Nanobody edits against a LysR-type helix-turn-helix protein

The target was an HTH lysR-type domain-containing protein from a Clostridiales bacterium, possibly just one domain of it. The binding site lay mostly on helices and mixed nonpolar and charged side chains. None of these binders was made or assayed, so all structures and outcomes are computed predictions.

Target sequence: MYTKVRVTLRNDDCEHEGHGFGRGIELLLAGVERHGSLNRAAKEMGMAYSKAWRIIKQAEEEFHIELLSRDGPHGSTLTEEGRVLFGRYVEMLHAAEQGALAVFDKYYKDIR

Starting nanobody: EVQLVESGGGLVQAGGSLRLSCVASGITGLFHEQAWYRQPPGNERDWVATIYIFVIFYADSVKGRFTVSRDNAKNTLYLQMNSLEPEDTATYYCWDDLYDIWGQGTLVTVSS

Predicted structure:
Amino acid sequence: MYTKVRVTLRNDDCEHEGHGFGRGIELLLAGVERHGSLNRAAKEMGMAYSKAWRIIKQAEEEFHIELLSRDGPHGSTLTEEGRVLFGRYVEMLHAAEQGALAVFDKYYKDIR
Amino acid sequence: EVQLVESGGGLVQAGGSLRLSCVASGITGLFHEQAWYRQPPGNERDWVATIYIFVIFYADSVKGRFTVSRDNAKNTLYLQMNSLEPEDTATYYCWDDLYDIWGQGTLVTVSS
């Protein structure tokens, strides 16, 4: 038995559209940080590049920031705003996981 | 193929410092989520710290005393341990999430 947590950030002024900042964007940005390329990040996830680009652009519109910048002809990098948002998201996810584990251990530690 | 090798353990007096290294080999140019764990004699393996991309988390018991860093050019993860206490005595392991592999460990003994 185990527990799994999902966190999604939403902007209040995007009431009926967008998917926020969640697992998909987390993995894409992590892949860009590893590869310097959104195309390679998308490929690592089994995702078409056009879909990855659309997901990133939708989040950029929702949060009114740029997440990626073009790094000349060689790929993409996270912007400073993108790194800040990614870091905050990962901190929230970690805090949520620790909270869930504390409650999980209270009831299920003897089953583990 | 992929291997993690810890080093830098030894005997140190309480209040002292040590720096552990974890060298990764066979990894193709990319880092993932990596962590330090420790196993005190006769006890379970405990989480110490995690690095995910540029985000770092610490267990409460080591926060402020231990620092994680990584040298991507050398594929090396570091654990700087300051203000060591006898309770820090353990075999220290590094772990890589992508390959789900552990190093063989390096023993740290903190004497009074």

Numbering is sequential along each chain, rather than by an antibody scheme. Initially, the binder's CDR2 loop covered a patch around target Phe86 and Val90, while framework Trp47 rested on target His94. Each round edited the baseline, the best design up to that point.

The first round changed CDR2 tyrosine 52 to threonine and isoleucine 53 to phenylalanine. Tyr52 had hydrogen-bonded to target Glu26 and packed on Phe86 and Val90; Ile53 had touched target Ala30, Glu33 and Phe86. The pair scored far below the baseline. No reliable binding pose emerged, and neither edit could be blamed individually.

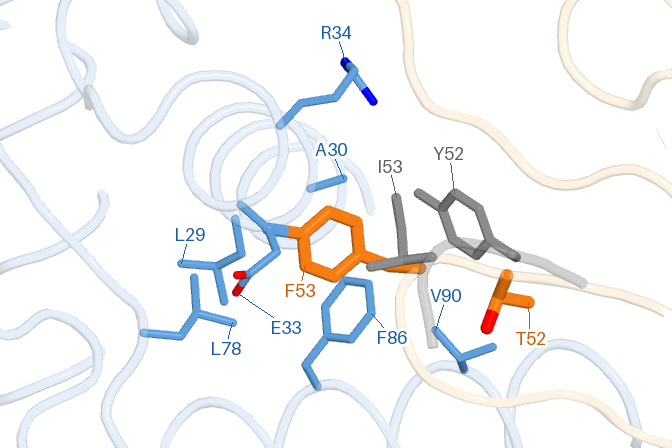
Tyrosine 52 to threonine and isoleucine 53 to phenylalanine near target Ala30, Phe86 and Val90, with old side chains gray, new ones orange and target residues blue. Throughout, dashed lines are the polar contacts of just the one model drawn; the discussion ignores those that don't recur across predictions.

In CDR1, leucine 30, which grazed target Arg34, was changed to glutamine. Predicted affinity was essentially unchanged. Gln30 hydrogen-bonded to target His35, perhaps gaining little over bonding with water.

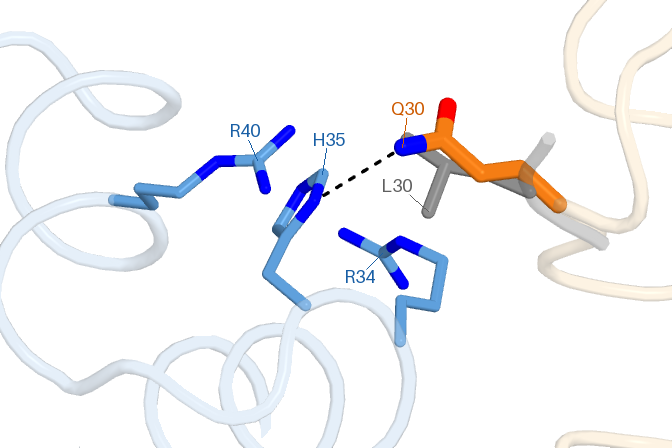
Leucine 30 to glutamine, with target Arg34, His35 and Arg40.

Next came CDR1 phenylalanine 31 to proline, at another position that only brushed target Arg34. This scored above the baseline and was kept. Pro31 made similarly faint contact, but binder Ile53 now packed on Arg34. Proline restricts the backbone, so it may have steadied the loop.

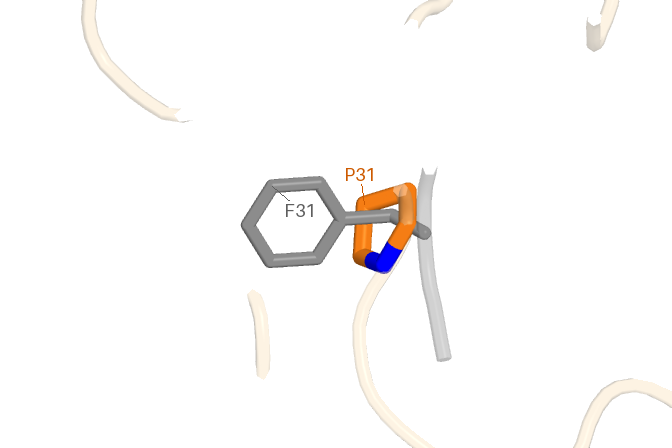
Phenylalanine 31 to proline, with no target residue close enough to draw.

Isoleucine 53, lying against target Ala30, Glu33, Arg34 and Phe86, was then changed to leucine. Predicted affinity was far lower. Leu53 touched the same residues, so contacts did not explain the loss; isoleucine's branch near the backbone may have fitted better.

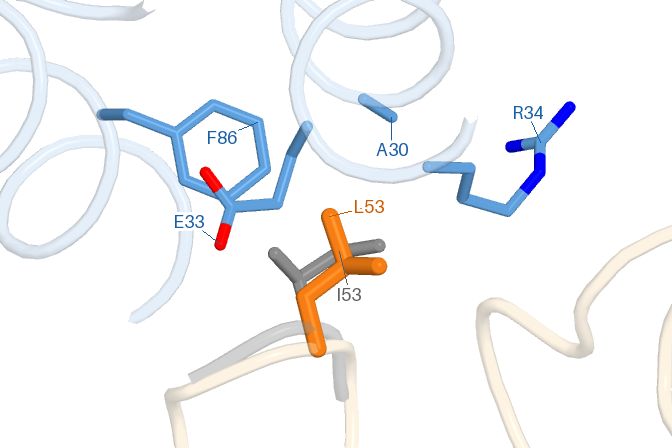
Isoleucine 53 to leucine, with target Ala30, Glu33, Arg34 and Phe86.

CDR2 phenylalanine 57 to leucine replaced a ring that covered target Val90, Glu91 and His94. The design scored below the baseline. Leu57 no longer reached Val90, and binder Leu30 lost a backbone hydrogen bond to target Arg34; either might have mattered.

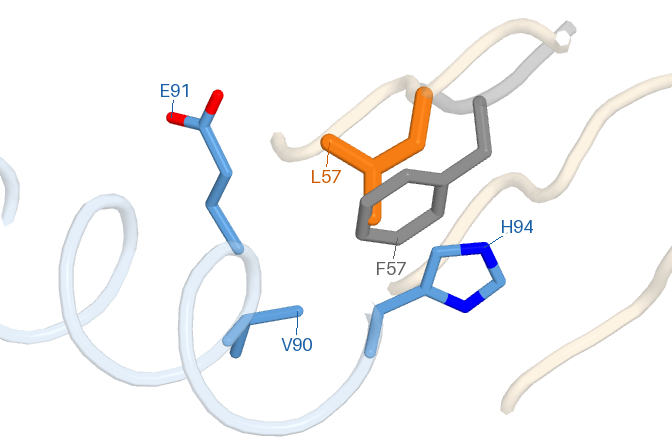
Phenylalanine 57 to leucine, with target Val90, Glu91 and His94.

The following round took proline 31, in marginal contact with target Arg34, to tyrosine. It scored far below the baseline. Tyr31 packed on Arg34, but binder Leu30 lost its hydrogen bond there, and His32 and Ile53 their packing. The ring seemed to gain its contact at its neighbors' expense.

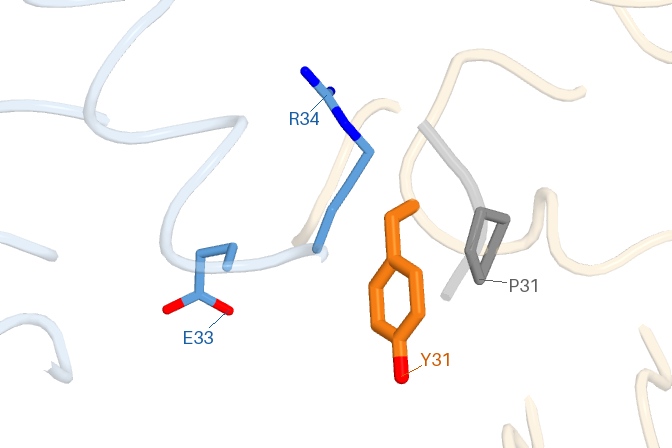
Proline 31 to tyrosine, with target Glu33 and Arg34.

In CDR3, leucine 98, which skimmed target Arg34, became tyrosine. Predicted affinity was lower. Tyr98 made no lasting target contact, leaving the cause unclear.

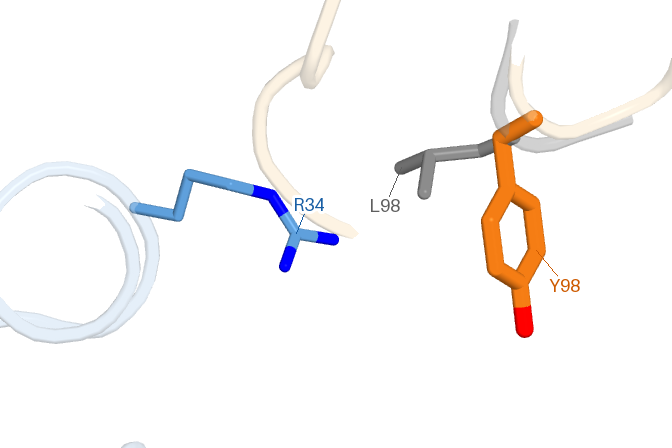
Leucine 98 to tyrosine, with target Arg34.

Two CDR1 edits came together: histidine 32 to leucine and glutamate 33 to arginine. Binder His32 had packed on target Arg34, while binder Glu33 had no stable contact. The pair scored above the baseline, and both were carried forward. Leu32 still lay against Arg34 and Arg33 found no steady partner. The charge reversal might have suited the target's nearby glutamates, but neither edit was isolated.

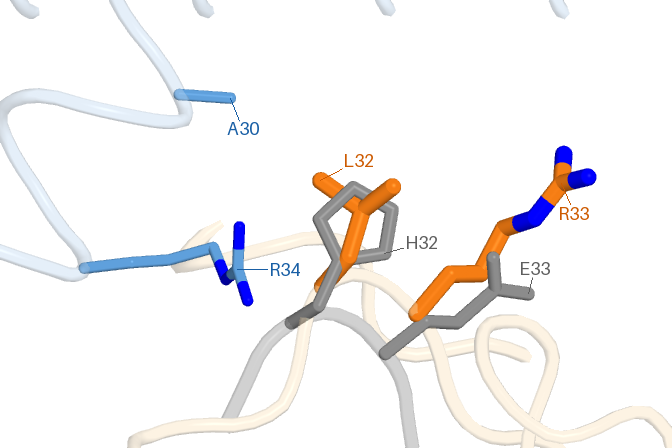
Histidine 32 to leucine and glutamate 33 to arginine, with target Ala30 and Arg34.

Leucine 30 to tyrosine was paired with CDR2 phenylalanine 54 to tyrosine. Leu30 had packed on target Arg34 and bonded to it through the backbone; Phe54 had rested on target Glu33, Arg83 and Phe86. The design scored level with the baseline. Both tyrosines preserved those contacts, and Tyr54 hydrogen-bonded to the backbone of Arg83, a gain possibly offset by binder Leu32 leaving Arg34.

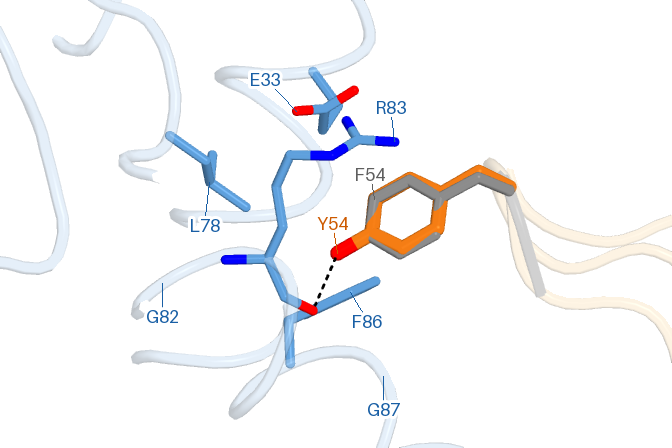
Phenylalanine 54 to tyrosine, with target Glu33, Arg83 and Phe86.

Another round combined leucine 30 to glutamine, beside target Arg34, with phenylalanine 57 to tyrosine, over target Val90, Glu91 and His94. Predicted affinity was lower. Gln30 lost the backbone hydrogen bond, and Tyr57 lost Glu91. Glutamine had been neutral earlier, which cast suspicion on the tyrosine, although the baseline had since changed.

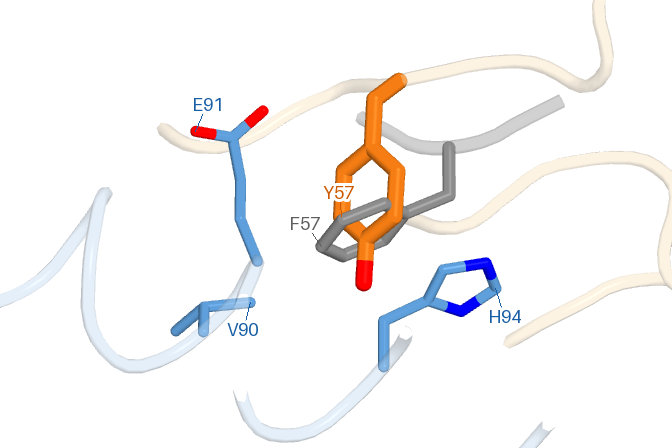
Phenylalanine 57 to tyrosine, with target Val90, Glu91 and His94.

Phenylalanine 54 to aspartate replaced the ring against target Glu33, Arg83 and Phe86. The result scored far below the baseline. Asp54 held no steady contact, and the pose shifted, with binder Asp46 forming a salt bridge to target Lys109. A short carboxylate probably could not replace the ring's packing, and Glu33 may have repelled it.

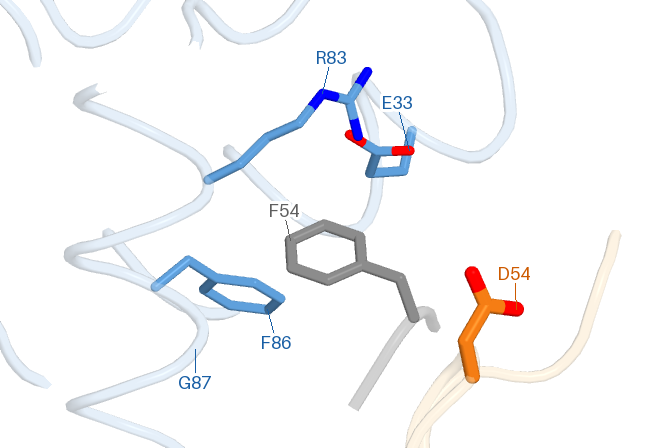
Phenylalanine 54 to aspartate, with target Glu33, Arg83 and Phe86.

At the same spot, phenylalanine 54 was next changed to tryptophan. Predicted affinity stayed about the same. Trp54 kept target Glu33, Arg83 and Phe86, suggesting room for a larger ring but no reward for it.

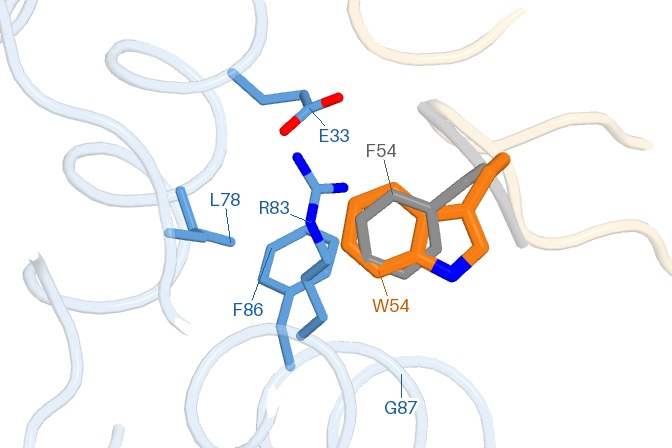
Phenylalanine 54 to tryptophan, with target Glu33, Leu78, Arg83 and Phe86.

Tyrosine 52 to methionine and phenylalanine 54 to methionine then replaced the rings contacting target Glu26 and Val90, and target Glu33, Arg83 and Phe86, respectively. This scored far below the baseline. The complex could not be modelled with confidence. Flexible chains may have been poor substitutes for rigid rings, though the edits could not be separated.

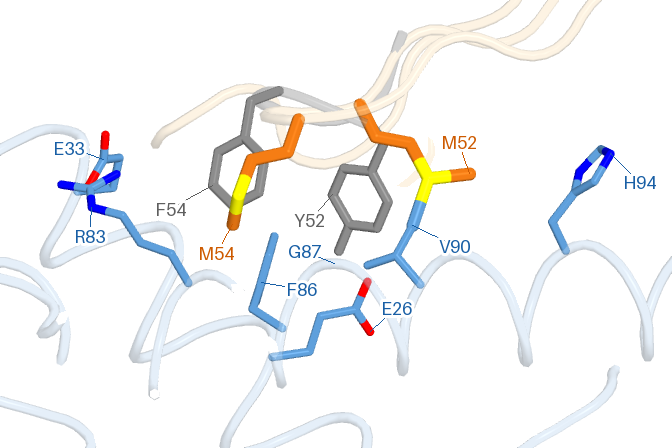
Tyrosine 52 and phenylalanine 54 to methionine, with target Glu26, Arg83, Phe86 and Val90.

Leucine 32, against target Arg34, became valine, while CDR2 valine 55, against target Phe86 and Val90, became isoleucine. Predicted affinity was much lower. Both retained their contacts, and Ile55 also reached target Gly87. Crowding against that helix was plausible, but Val32 could also have contributed.

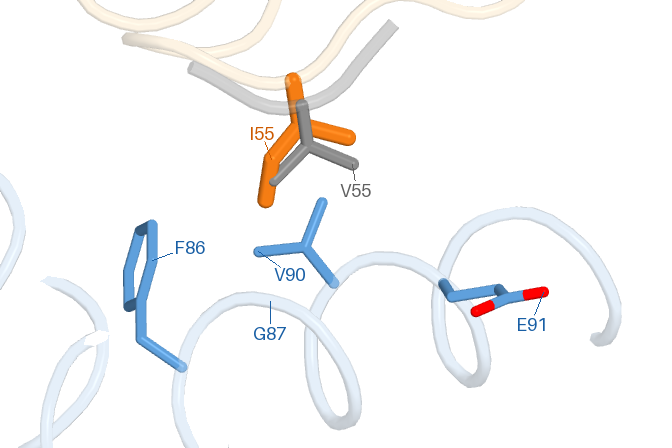
Valine 55 to isoleucine, with target Phe86, Gly87 and Val90.

Tyrosine 52, hydrogen-bonded to target Glu26 and packed on it and Val90, was changed to histidine. The design scored on a par with the baseline. His52 kept the hydrogen bond and the Val90 contact, so a smaller ring with a donor apparently sufficed.

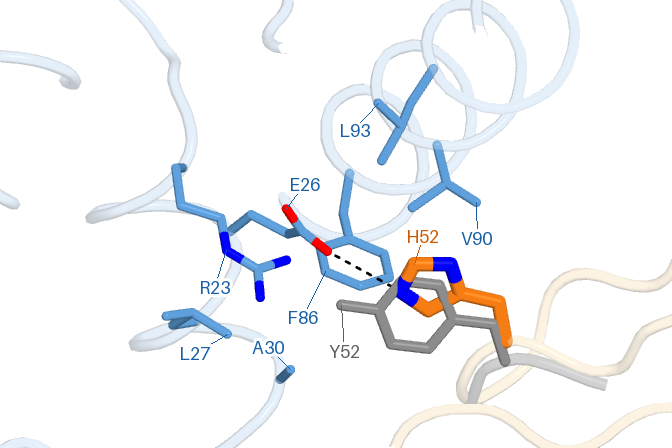
Tyrosine 52 to histidine, with target Glu26, Phe86 and Val90.

Leucine 32 to aspartate altered a side chain lying along target Arg34. Predicted affinity was about unchanged. Asp32 formed a salt bridge with Arg34, but binder Leu30 lost its backbone hydrogen bond, perhaps an even trade.

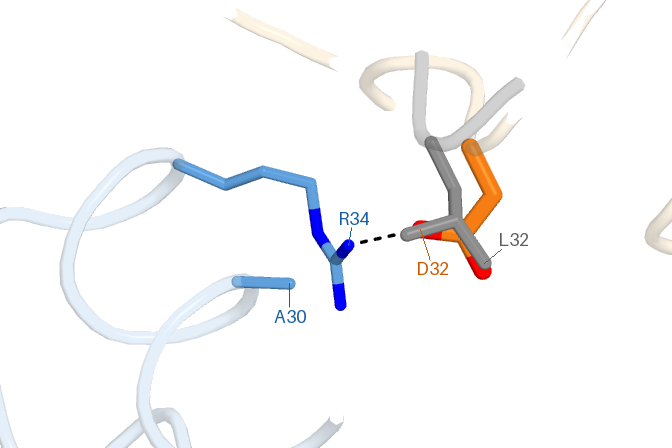
Leucine 32 to aspartate, with target Ala30 and Arg34.

Phenylalanine 57 to leucine, over target Val90, Glu91 and His94, was tried again, now with binder Leu32 and Arg33 present. It scored above the baseline and was adopted. Leu57 again gave up Val90, but this time no loss of the Leu30 hydrogen bond appeared, and framework Glu44 formed a salt bridge with target Lys109, despite nearing Asp105. The edit's value apparently depended on the surrounding sequence.

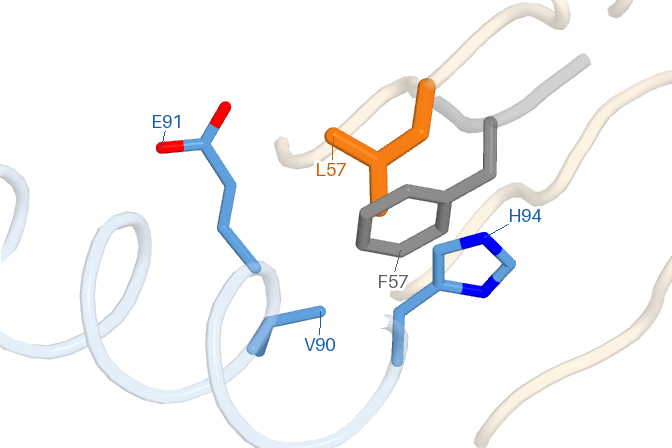
Phenylalanine 57 to leucine, with target Val90, Glu91 and His94.

Proline 31 to arginine accompanied valine 55 to threonine. Pro31 had grazed target Arg34, and Val55 had packed on target Phe86 and Val90. Predicted affinity was lower. The backbone of Arg31 hydrogen-bonded to Arg34, while Thr55 lost Phe86. Either a looser loop or a hydroxyl on the nonpolar patch could have been responsible.

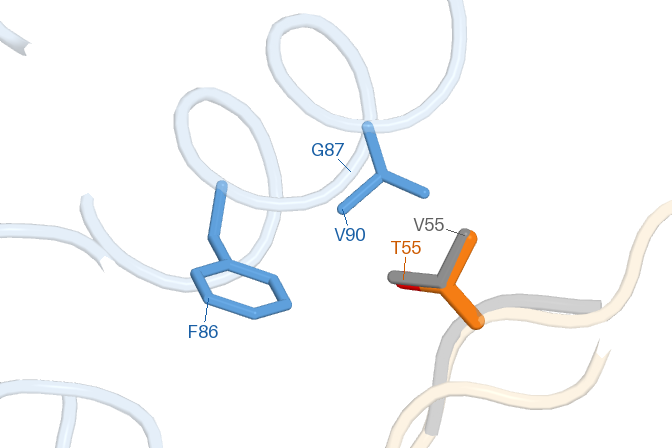
Valine 55 to threonine, with target Phe86, Gly87 and Val90.

Tyrosine 52, then touching target Glu26, Ala30, Phe86 and Val90, was changed to tryptophan. This scored below the baseline. Trp52 kept the Glu26 hydrogen bond and Val90 but exchanged other packing for target Leu93. Since the smaller histidine had been tolerated, excess bulk was a likely cause.

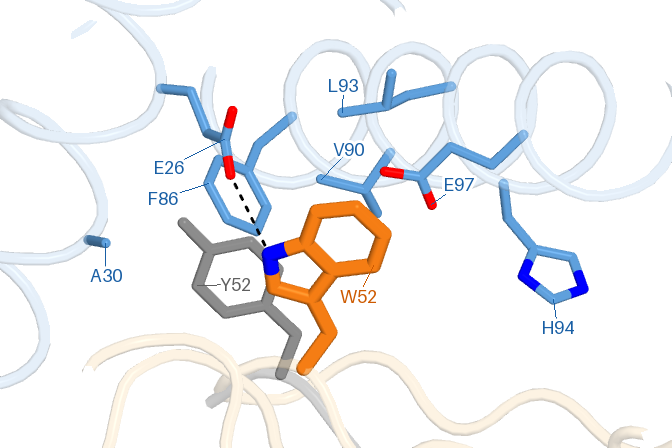
Tyrosine 52 to tryptophan, with target Glu26, Phe86, Val90 and Leu93.

The best design carried phenylalanine 31 to proline, histidine 32 to leucine, glutamate 33 to arginine and phenylalanine 57 to leucine. Its predicted affinity was far higher than the starting nanobody's. In its confidently modelled interface, binder Arg33 formed a salt bridge with target Glu97, and framework Tyr37 hydrogen-bonded to target Gln98.

Final nanobody: EVQLVESGGGLVQAGGSLRLSCVASGITGLPLRQAWYRQPPGNERDWVATIYIFVILYADSVKGRFTVSRDNAKNTLYLQMNSLEPEDTATYYCWDDLYDIWGQGTLVTVSS

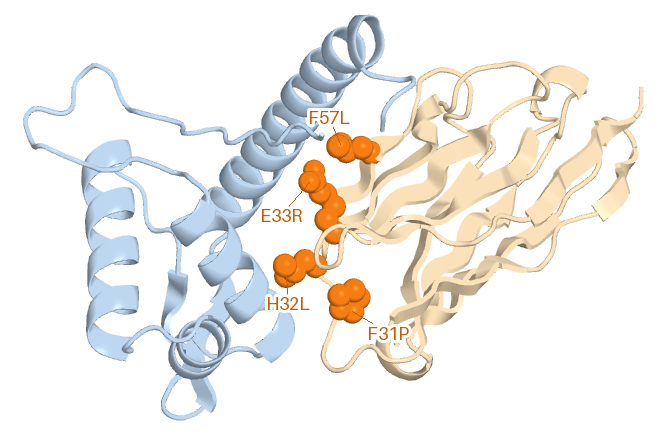
The final complex, with the target pale blue, the binder pale orange and side chains that differ from the start as orange spheres.

The predictions favored a closely fitted CDR2 over target Phe86 and Val90. Binder position 52 suited tyrosine or histidine, rings able to hydrogen-bond to target Glu26. Position 53 preferred isoleucine to leucine, and position 54 suited an aromatic ring against target Arg83 and Phe86. Valine remained the choice at 55, although its replacements were tried only in pairs. Around this core, the predictions favored proline at 31, leucine at 32 together with arginine at 33, and, with that pair present, leucine at 57 against target Glu91 and His94. They disfavored aspartate at 54, tryptophan at 52, tyrosine at 31 or 98, and the paired edits that removed the ring at 52. Extra polar contacts around target Arg34 and His35 brought no predicted gain by themselves.